A binder for this site on the C_GCAxxG_C_C family protein from Bacteroidales faces a mixed surface, where nonpolar side chains lie among acidic, basic and neutral polar ones. It must cover the nonpolar groups while leaving the polar ones either a partner or access to water. All structures and binding changes described here come from computation, not from measurement.

Target sequence: MQNRVEKAIALFNSGYNCAQAVFTAYADMYGIDPETALKLSCTFGGGMAGTREMCGAVSAMTMIAGLETGTAKANDQDGKQYSFDKAQYLMNEFKKENKSVICQNLLLELEKEPEPADGKKRCSKFVKLSAELIEEHLIRKK

Starting binder: DDELDELLRRVANAKSESSLRKANYELFLYVSSNGLSSSDAEYIRRVLQEAASSSGAGSEKGEALRDAITLVDVEAELFKERRRHHQ

Backbone model:
């Protein structure tokens, strides 16, 4: 099932930032309306408000992991550890493909690649991979 | 559906990039919030495809309209999946 991966890519191509694209593609599964999802995730773009720190697509991916696996109980150490383990696993899978989760580092590596022929933003691969990791490791059931 | 027809007019007739983005945003919120039948999705696609064809090959407006069609088609498929689980 890849419909939500396509949604994330379409949102990104429509001019939303990478955090908005990834988060909003999945947020309705957790009762978050699309306008709230877009506003909540907005400032995670540009590697957290344009500072090029944590990649916005990765931030959104870990926020979805929190919605799927996180605990809302105070002092729930086991629940926190479980959700941290899930988020860390996703971040490590992202790093296998891209060597980093830091926006600045990812952008420096992209500058070494040729421009896409169709004019698409080069960052779309981070949106795609983040959504694919959500599909494969958070919501797929078998 | 009067709301949908008005949204589609605004998308199809948008003359600037900013008005197109605003209209596409409103359409996305509408289809995401209300669910979308296959017939409504087909209607939306036809309207947007006609507008995209009128905008010229490779134009920024045409590409934005095709991206909007993709979002509508995805929302329709997600809505069908939710309905199948309730039938």
């Amino acid at each position: 099932m890849q419909n939500r991966v396509e949604k994330a890519i379409a949102l990104f191509n429509s001019g939303y930032n990478c955090a908005q694209a990834v988060f909003t593609a999945y947020a309705d599964m957790y009762g978050i309306d699309p306008e709230t999802a877009l506003k909540l995730s907005c400032t995670f773009g540009g590697g957290m408000a344009g500072t090029r720190e944590m990649c916005g697509a990765v931030s959104a991916m870990t926020m979805i992991a929190g919605l799927e696996t996180g605990t809302a109980k105070a002092n729930d150490q086991d629940g926190k550890q479980y959700s941290f383990d899930k988020a860390q696993y996703l971040m490590n899978e992202f790093k296998k493909e891209n060597k980093s989760v830091i926006c600045q580092n990812l952008l420096l590596e992209l500058e070494k690649e040729p421009e896409p022929a169709d004019g698409k933003k080069r960052c779309s691969k981070f949106v795609k991979l983040s959504a694919e990791l959500i599909e494969e490791h958070l919501i797929r059931k078998k | 559906d009067d709301e949908l027809d008005e949204l589609l007019r605004r998308v199809a007739n948008a003359k600037s990039e900013s008005s197109l983005r605003k209209a596409n945003y409103e359409l996305f919120l509408y289809v995401s919030s209300n669910g979308l039948s296959s017939s409504d999705a087909e209607y939306i696609r036809r309207v947007l495809q006609e507008a995209a064809s009128s905008s010229g090959a490779g134009s920024e407006k045409g590409e934005a309209l095709r991206d909007a069609i993709t979002l509508v088609d995805v929302e329709a498929e997600l809505f069908k999946e939710r309905r199948r689980h309730h039938q």

The binder meets the target with helices 2 and 4. Each candidate is made from, and compared with, the best design so far, called the baseline. Substitutions are always in the binder.

## Candidate 1

Tyr25Ile/Leu71Tyr/Glu81Phe alters both helices. Tyr25 rests against target Tyr16 and Leu38 and hydrogen-bonds to Glu35, Leu71 covers target Lys7, Ala10 and Leu11, and Glu81 hydrogen-bonds to target Asn3.

Computed binding goes down sharply. The binder cannot be placed reliably on the target, so no new contacts are available to explain the drop.

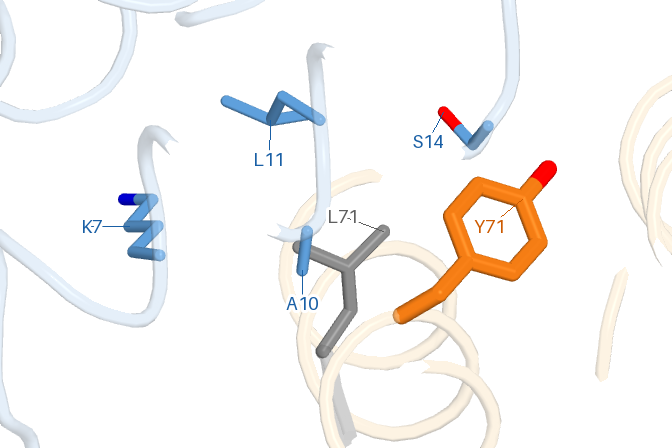
Leu71Tyr near target Lys7, Ala10 and Leu11, with the old side chain gray, the new one orange and target residues blue. Only one of the repeated predictions is pictured each time, with dashes for its possible hydrogen bonds; a bond that most other predictions lack is treated as absent in the text.

## Candidate 2

Tyr25Phe/Glu75Val/Leu78Val removes the Tyr25 hydroxyl that can bond to target Glu35, the Glu75 charge that pairs with target Lys7, and part of the bulk covering target Asn3 and Arg4.

The calculation strongly disfavors this set, again yielding no trustworthy arrangement. Losing two polar partners may contribute, but the substitutions cannot be judged separately.

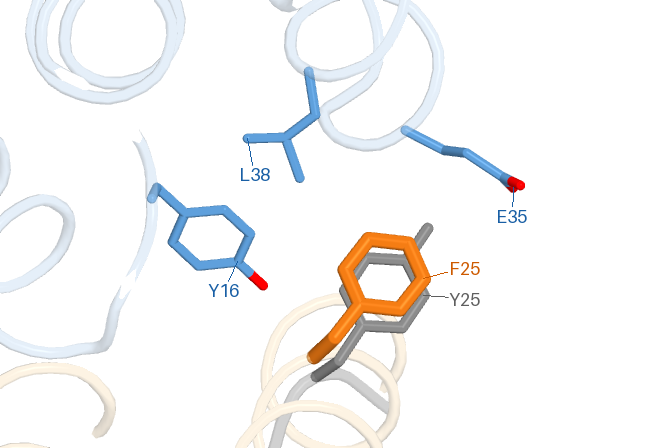
Tyr25Phe beside target Tyr16, Glu35 and Leu38.

## Candidate 3

Leu78Ile reshapes the helix 4 side chain lying against target Asn3 and Arg4.

Computed binding goes up, and this becomes the baseline. Ile78 keeps both contacts and adds target Lys7, while binder Val74 gains target Glu6. Moving the branch toward the backbone without losing a carbon probably improves the fit against the nonpolar stems of these side chains.

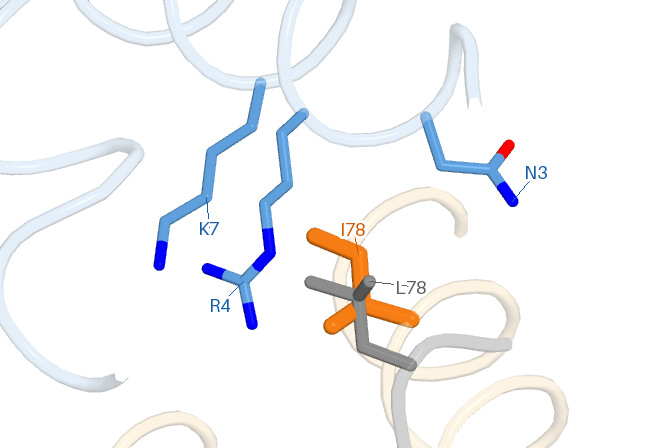
Leu78Ile with target Asn3, Arg4 and Lys7.

## Candidate 4

Tyr25Gln/Leu29Ile/Ile78Asn replaces the tyrosine at target Glu35 and Leu38, the leucine at target Pro34 and Glu35, and the isoleucine at target Asn3, Arg4 and Lys7.

The combination is predicted to be very harmful. Gln25 hydrogen-bonds to the target Ser14 backbone and meets Tyr16, but Ile29 and Asn78 only graze the surface. Looser packing along both helices is a likely cause.

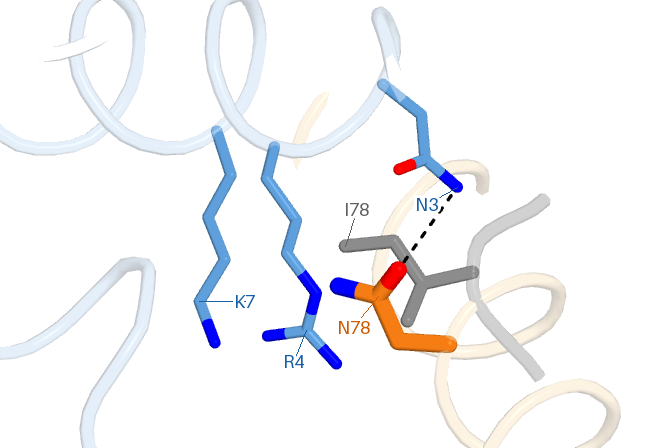
Ile78Asn with target Asn3, Arg4 and Lys7.

## Candidate 5

Ser33Arg lengthens a helix 2 residue that only brushes target Pro34.

The calculation favors it, and it joins the baseline. Binder Arg33 lies against target Pro34 and forms salt bridges with target Asp33 and Glu35. A long, positive side chain seems well matched to two acids flanking a nonpolar ring.

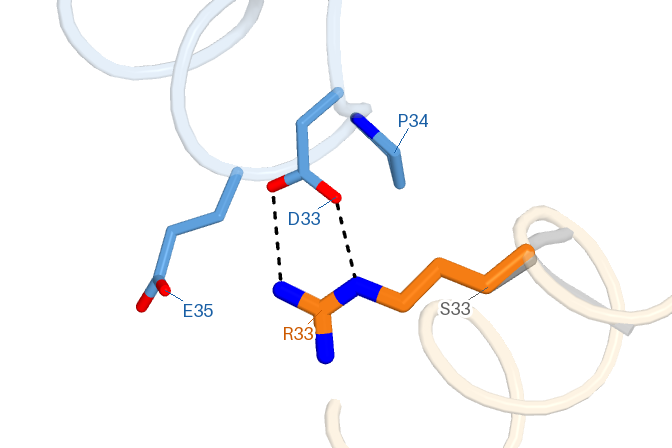
Ser33Arg beside target Asp33, Pro34 and Glu35.

## Candidate 6

In Tyr25His/Leu29Ile/Asp67Asn, the outgoing tyrosine hydrogen-bonds to target Glu35, the leucine covers target Pro34 and Glu35, and the helix 4 aspartate skims target Asn13 and Ser14.

Together they are predicted to be helpful, and all three are kept. His25 hydrogen-bonds to target Tyr16, Asn67 bonds to the target Asn13 backbone, and Ile29 retains leucine's contacts. The new bonds may explain the gain, since asparagine can donate hydrogen bonds where aspartate cannot, but no substitution is isolated.

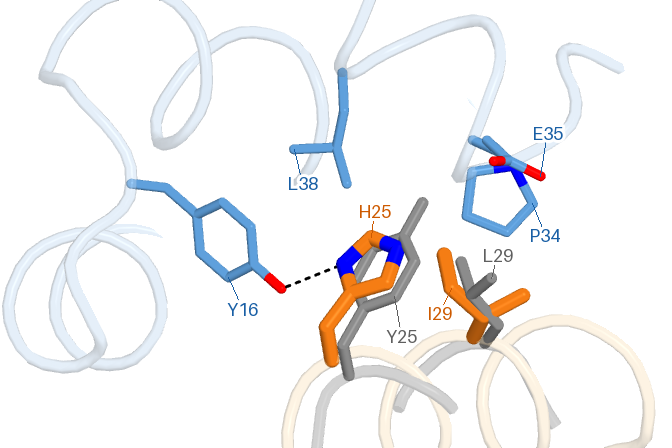
Leu29Ile and Tyr25His among target Tyr16, Pro34, Glu35 and Leu38.

## Candidate 7

Leu71Phe/Ile78Ser/Glu81Trp reworks helix 4, where Leu71 meets target Ala10 and Leu11, Ile78 covers target Asn3, Arg4 and Lys7, and Glu81 bonds to target Asn3.

Computed binding falls steeply. Phe71 keeps the same neighbors, Ser78 hydrogen-bonds to target Arg4, and Trp81 finds no lasting partner. Lost packing at position 78 may matter, as may repulsion from target Asp28, now close to binder Glu75.

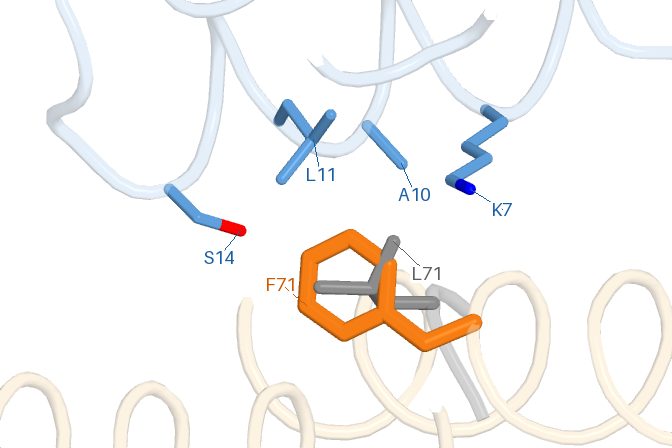
Leu71Phe near target Lys7, Ala10, Leu11 and Ser14.

## Candidate 8

Val31Leu enlarges a helix 2 residue with no stable target contact.

This is predicted to be harmful. Leu31 makes no stable contact either, but binder Ile78 loses target Lys7 while binder Thr70 gains target Ala10. The extra bulk may act indirectly by shifting the helices.

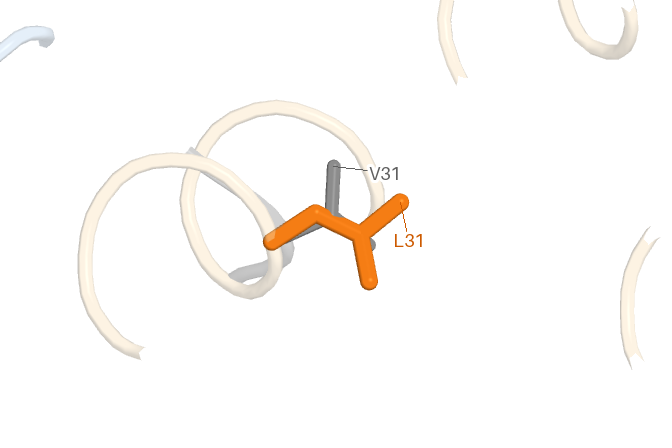
Val31Leu, with no target residue close enough to draw.

## Candidate 9

Ser32Asn/Arg33Glu/Arg82Tyr changes a serine touching target Pro34 and two arginines. Arg33 bridges target Asp33 and Glu35, while Arg82 pairs with target Asp28 despite lying near target Arg4.

The set is heavily disfavored by the calculation. Asn32 still touches target Pro34, but Glu33 and Tyr82 make no persistent contact. The likely cost is the lost salt bridges, compounded by bringing an acid toward an acidic patch.

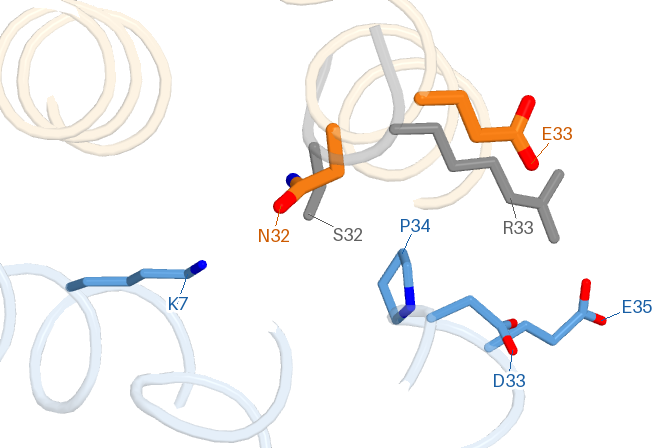
Arg33Glu and Ser32Asn with target Lys7, Asp33, Pro34 and Glu35.

## Candidate 10

Arg33Ala/Leu71Tyr/Arg82Trp replaces the same salt-bridging arginines, along with the leucine on target Ala10 and Leu11.

Computed binding goes far down. Ala33 and Trp82 lack stable partners, Tyr71 meets target Lys7 and Leu11, and binder Phe28 slides from target Lys7, Leu11 and Thr24 to Ser14 and Tyr16. Lost charge pairing and the displaced ring are both plausible causes.

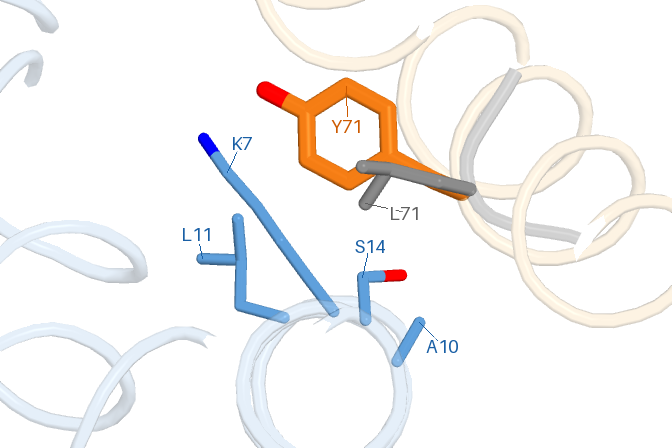
Leu71Tyr near target Lys7, Ala10, Leu11 and Ser14.

## Candidate 11

Leu71Met/Ile78Val/Glu81Leu exchanges the leucine at target Ala10 and Leu11, the isoleucine at target Asn3, Arg4 and Lys7, and the glutamate bonded to target Asn3.

The result is predicted to be severely harmful. Met71 and Val78 keep those neighbors, and Leu81 touches target Asn3 without a hydrogen bond. Such modest contact changes do not explain so large a loss.

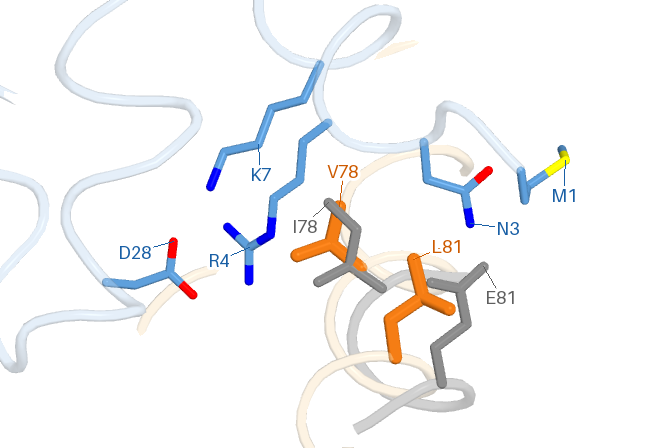
Ile78Val and Glu81Leu with target Met1, Asn3, Arg4, Lys7 and Asp28.

## Candidate 12

Ile29Tyr puts an aromatic ring where isoleucine meets target Pro34 and Glu35.

The calculation strongly disfavors it. Tyr29 touches the same residues, but binder Arg33 loses both salt bridges and its contact with target Pro34. The ring probably crowds out the arginine, and new bonds from binder Asn67 to target Ala10 and Ser14 do not appear to compensate.

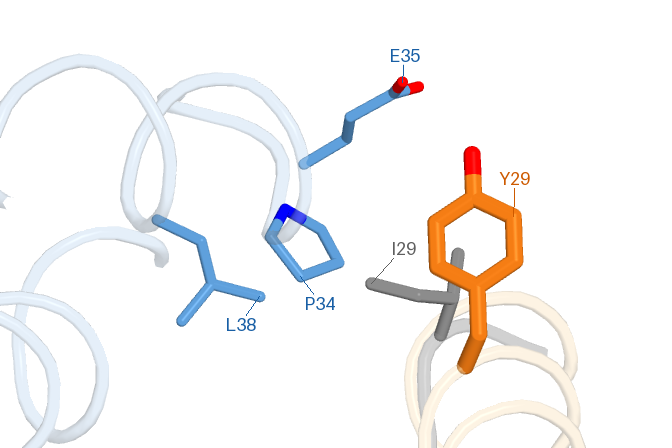
Ile29Tyr beside target Pro34, Glu35 and Leu38.

## Candidate 13

In Arg21Thr/Thr70Ile/Val74Ala, the outgoing arginine has no regular target partner, the threonine grazes target Ala10, and the valine rests on target Glu6 and Lys7.

Computed binding goes up, and all three enter the baseline. Thr21 and Ile70 engage no more than their predecessors, and Ala74 keeps only target Lys7. However, binder Phe28 regains target Pro34, and binder Asn67 settles against target Ala10, bonding to its backbone. A smaller residue at 74 might allow closer seating, though its contribution is not isolated.

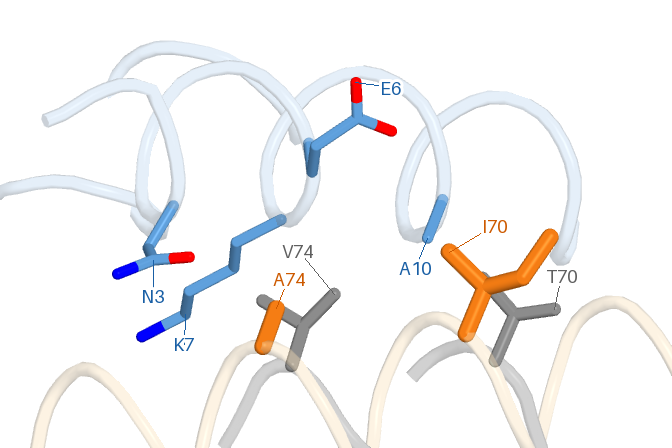
Val74Ala and Thr70Ile with target Asn3, Glu6, Lys7 and Ala10.

## Candidate 14

Gln49Glu adds a charge on helix 3, where glutamine has no sustained target contact.

It is predicted to be harmless but brings no clear gain, so the baseline stands. Glu49 also lacks a target partner, which probably explains the indifference.

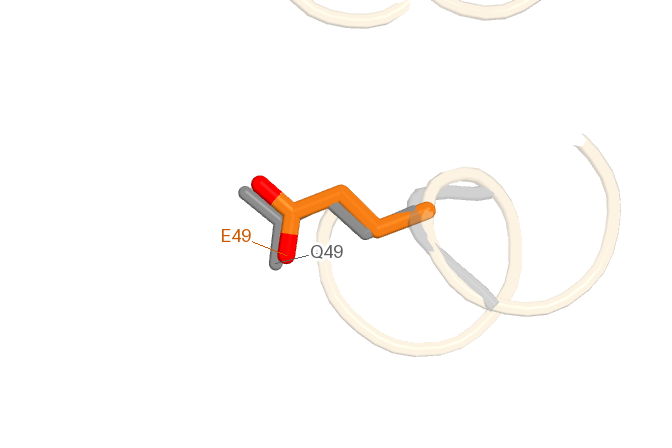
Gln49Glu, with no target residue within drawing range.

## Candidate 15

Gly62Ala adds a methyl group at a helix 4 position that does not engage the target.

Computed binding stays about level, and the substitution is not kept. Ala62 remains outside the interface, and alanine's greater preference for helices apparently adds little here.

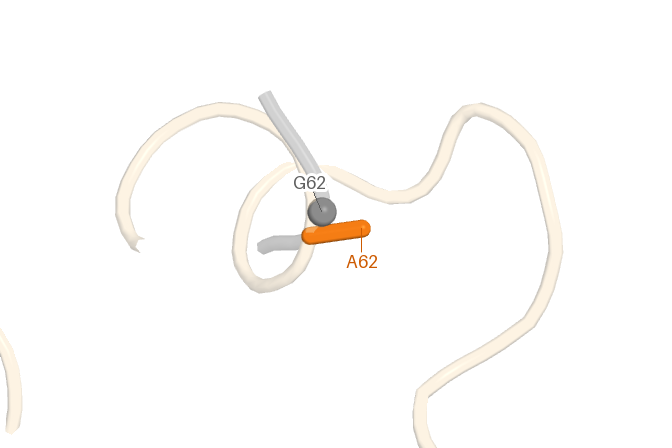
Gly62Ala, with no target residue near enough to show.

## Candidate 16

Phe28Met replaces the helix 2 ring nestled among target Lys7, Leu11, Thr24 and Pro34.

The calculation disfavors it. Met28 keeps only target Leu11 and adds Tyr16, while the hydrogen bonds of binder Asn67 rearrange. A flexible chain probably fills this space less well than a broad ring.

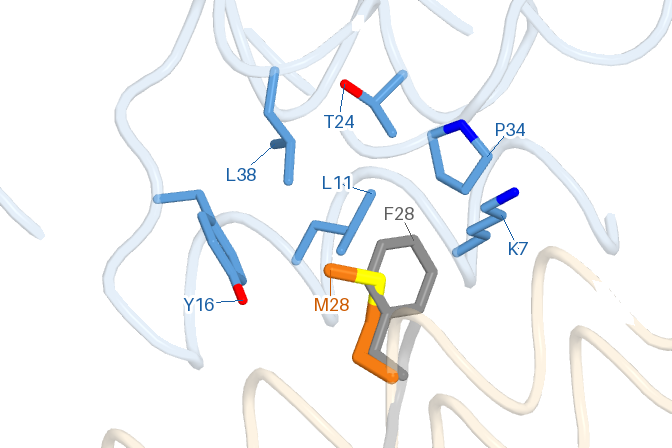
Phe28Met among target Lys7, Leu11, Tyr16, Thr24 and Pro34.

## The resulting design

The best design is candidate 13, carrying Arg21Thr/Tyr25His/Leu29Ile/Ser33Arg/Asp67Asn/Thr70Ile/Val74Ala/Leu78Ile. Its predicted binding is far better than that of the start, and its interface is modelled with confidence.

Final binder: DDELDELLRRVANAKSESSLTKANHELFIYVSRNGLSSSDAEYIRRVLQEAASSSGAGSEKGEALRNAIILVDAEAEIFKERRRHHQ

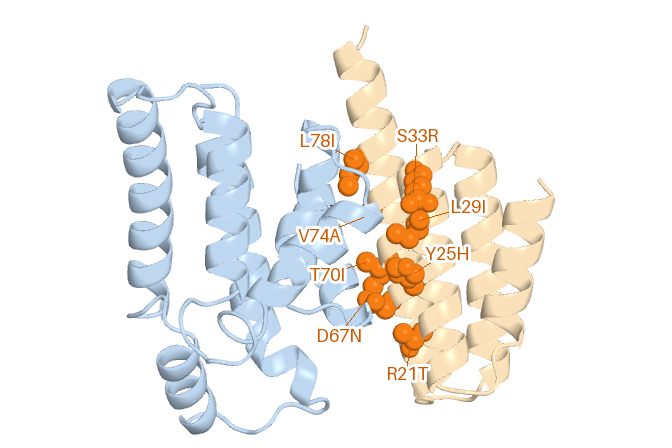
The whole final complex, with the target pale blue, the binder pale orange and side chains that differ from the start as orange spheres.

The predictions favor a closely fitted nonpolar center. Binder Phe28 sits among target Lys7, Leu11, Thr24 and Pro34, binder Leu71 covers target Ala10 and Leu11, and binder Ile78 spans target Asn3, Arg4 and Lys7. An aliphatic residue at binder position 29 suits target Pro34 and Glu35.

Around this center they favor complementary charges, most clearly binder Arg33 against target Asp33 and Glu35. The pairs of binder Glu75 with target Lys7 and binder Arg82 with target Asp28 also seem worth keeping, as do hydrogen-bonding His25, Asn67 and Glu81 and a small Ala74 in the binder, although all these rest on grouped substitutions.

The predictions argue against tyrosine at binder position 29, methionine at 28 and extra bulk at 31. With less certainty about individual causes, they also disfavor aromatic rings at 71, shorter side chains at 78, and trading salt-bridging residues for uncharged ones.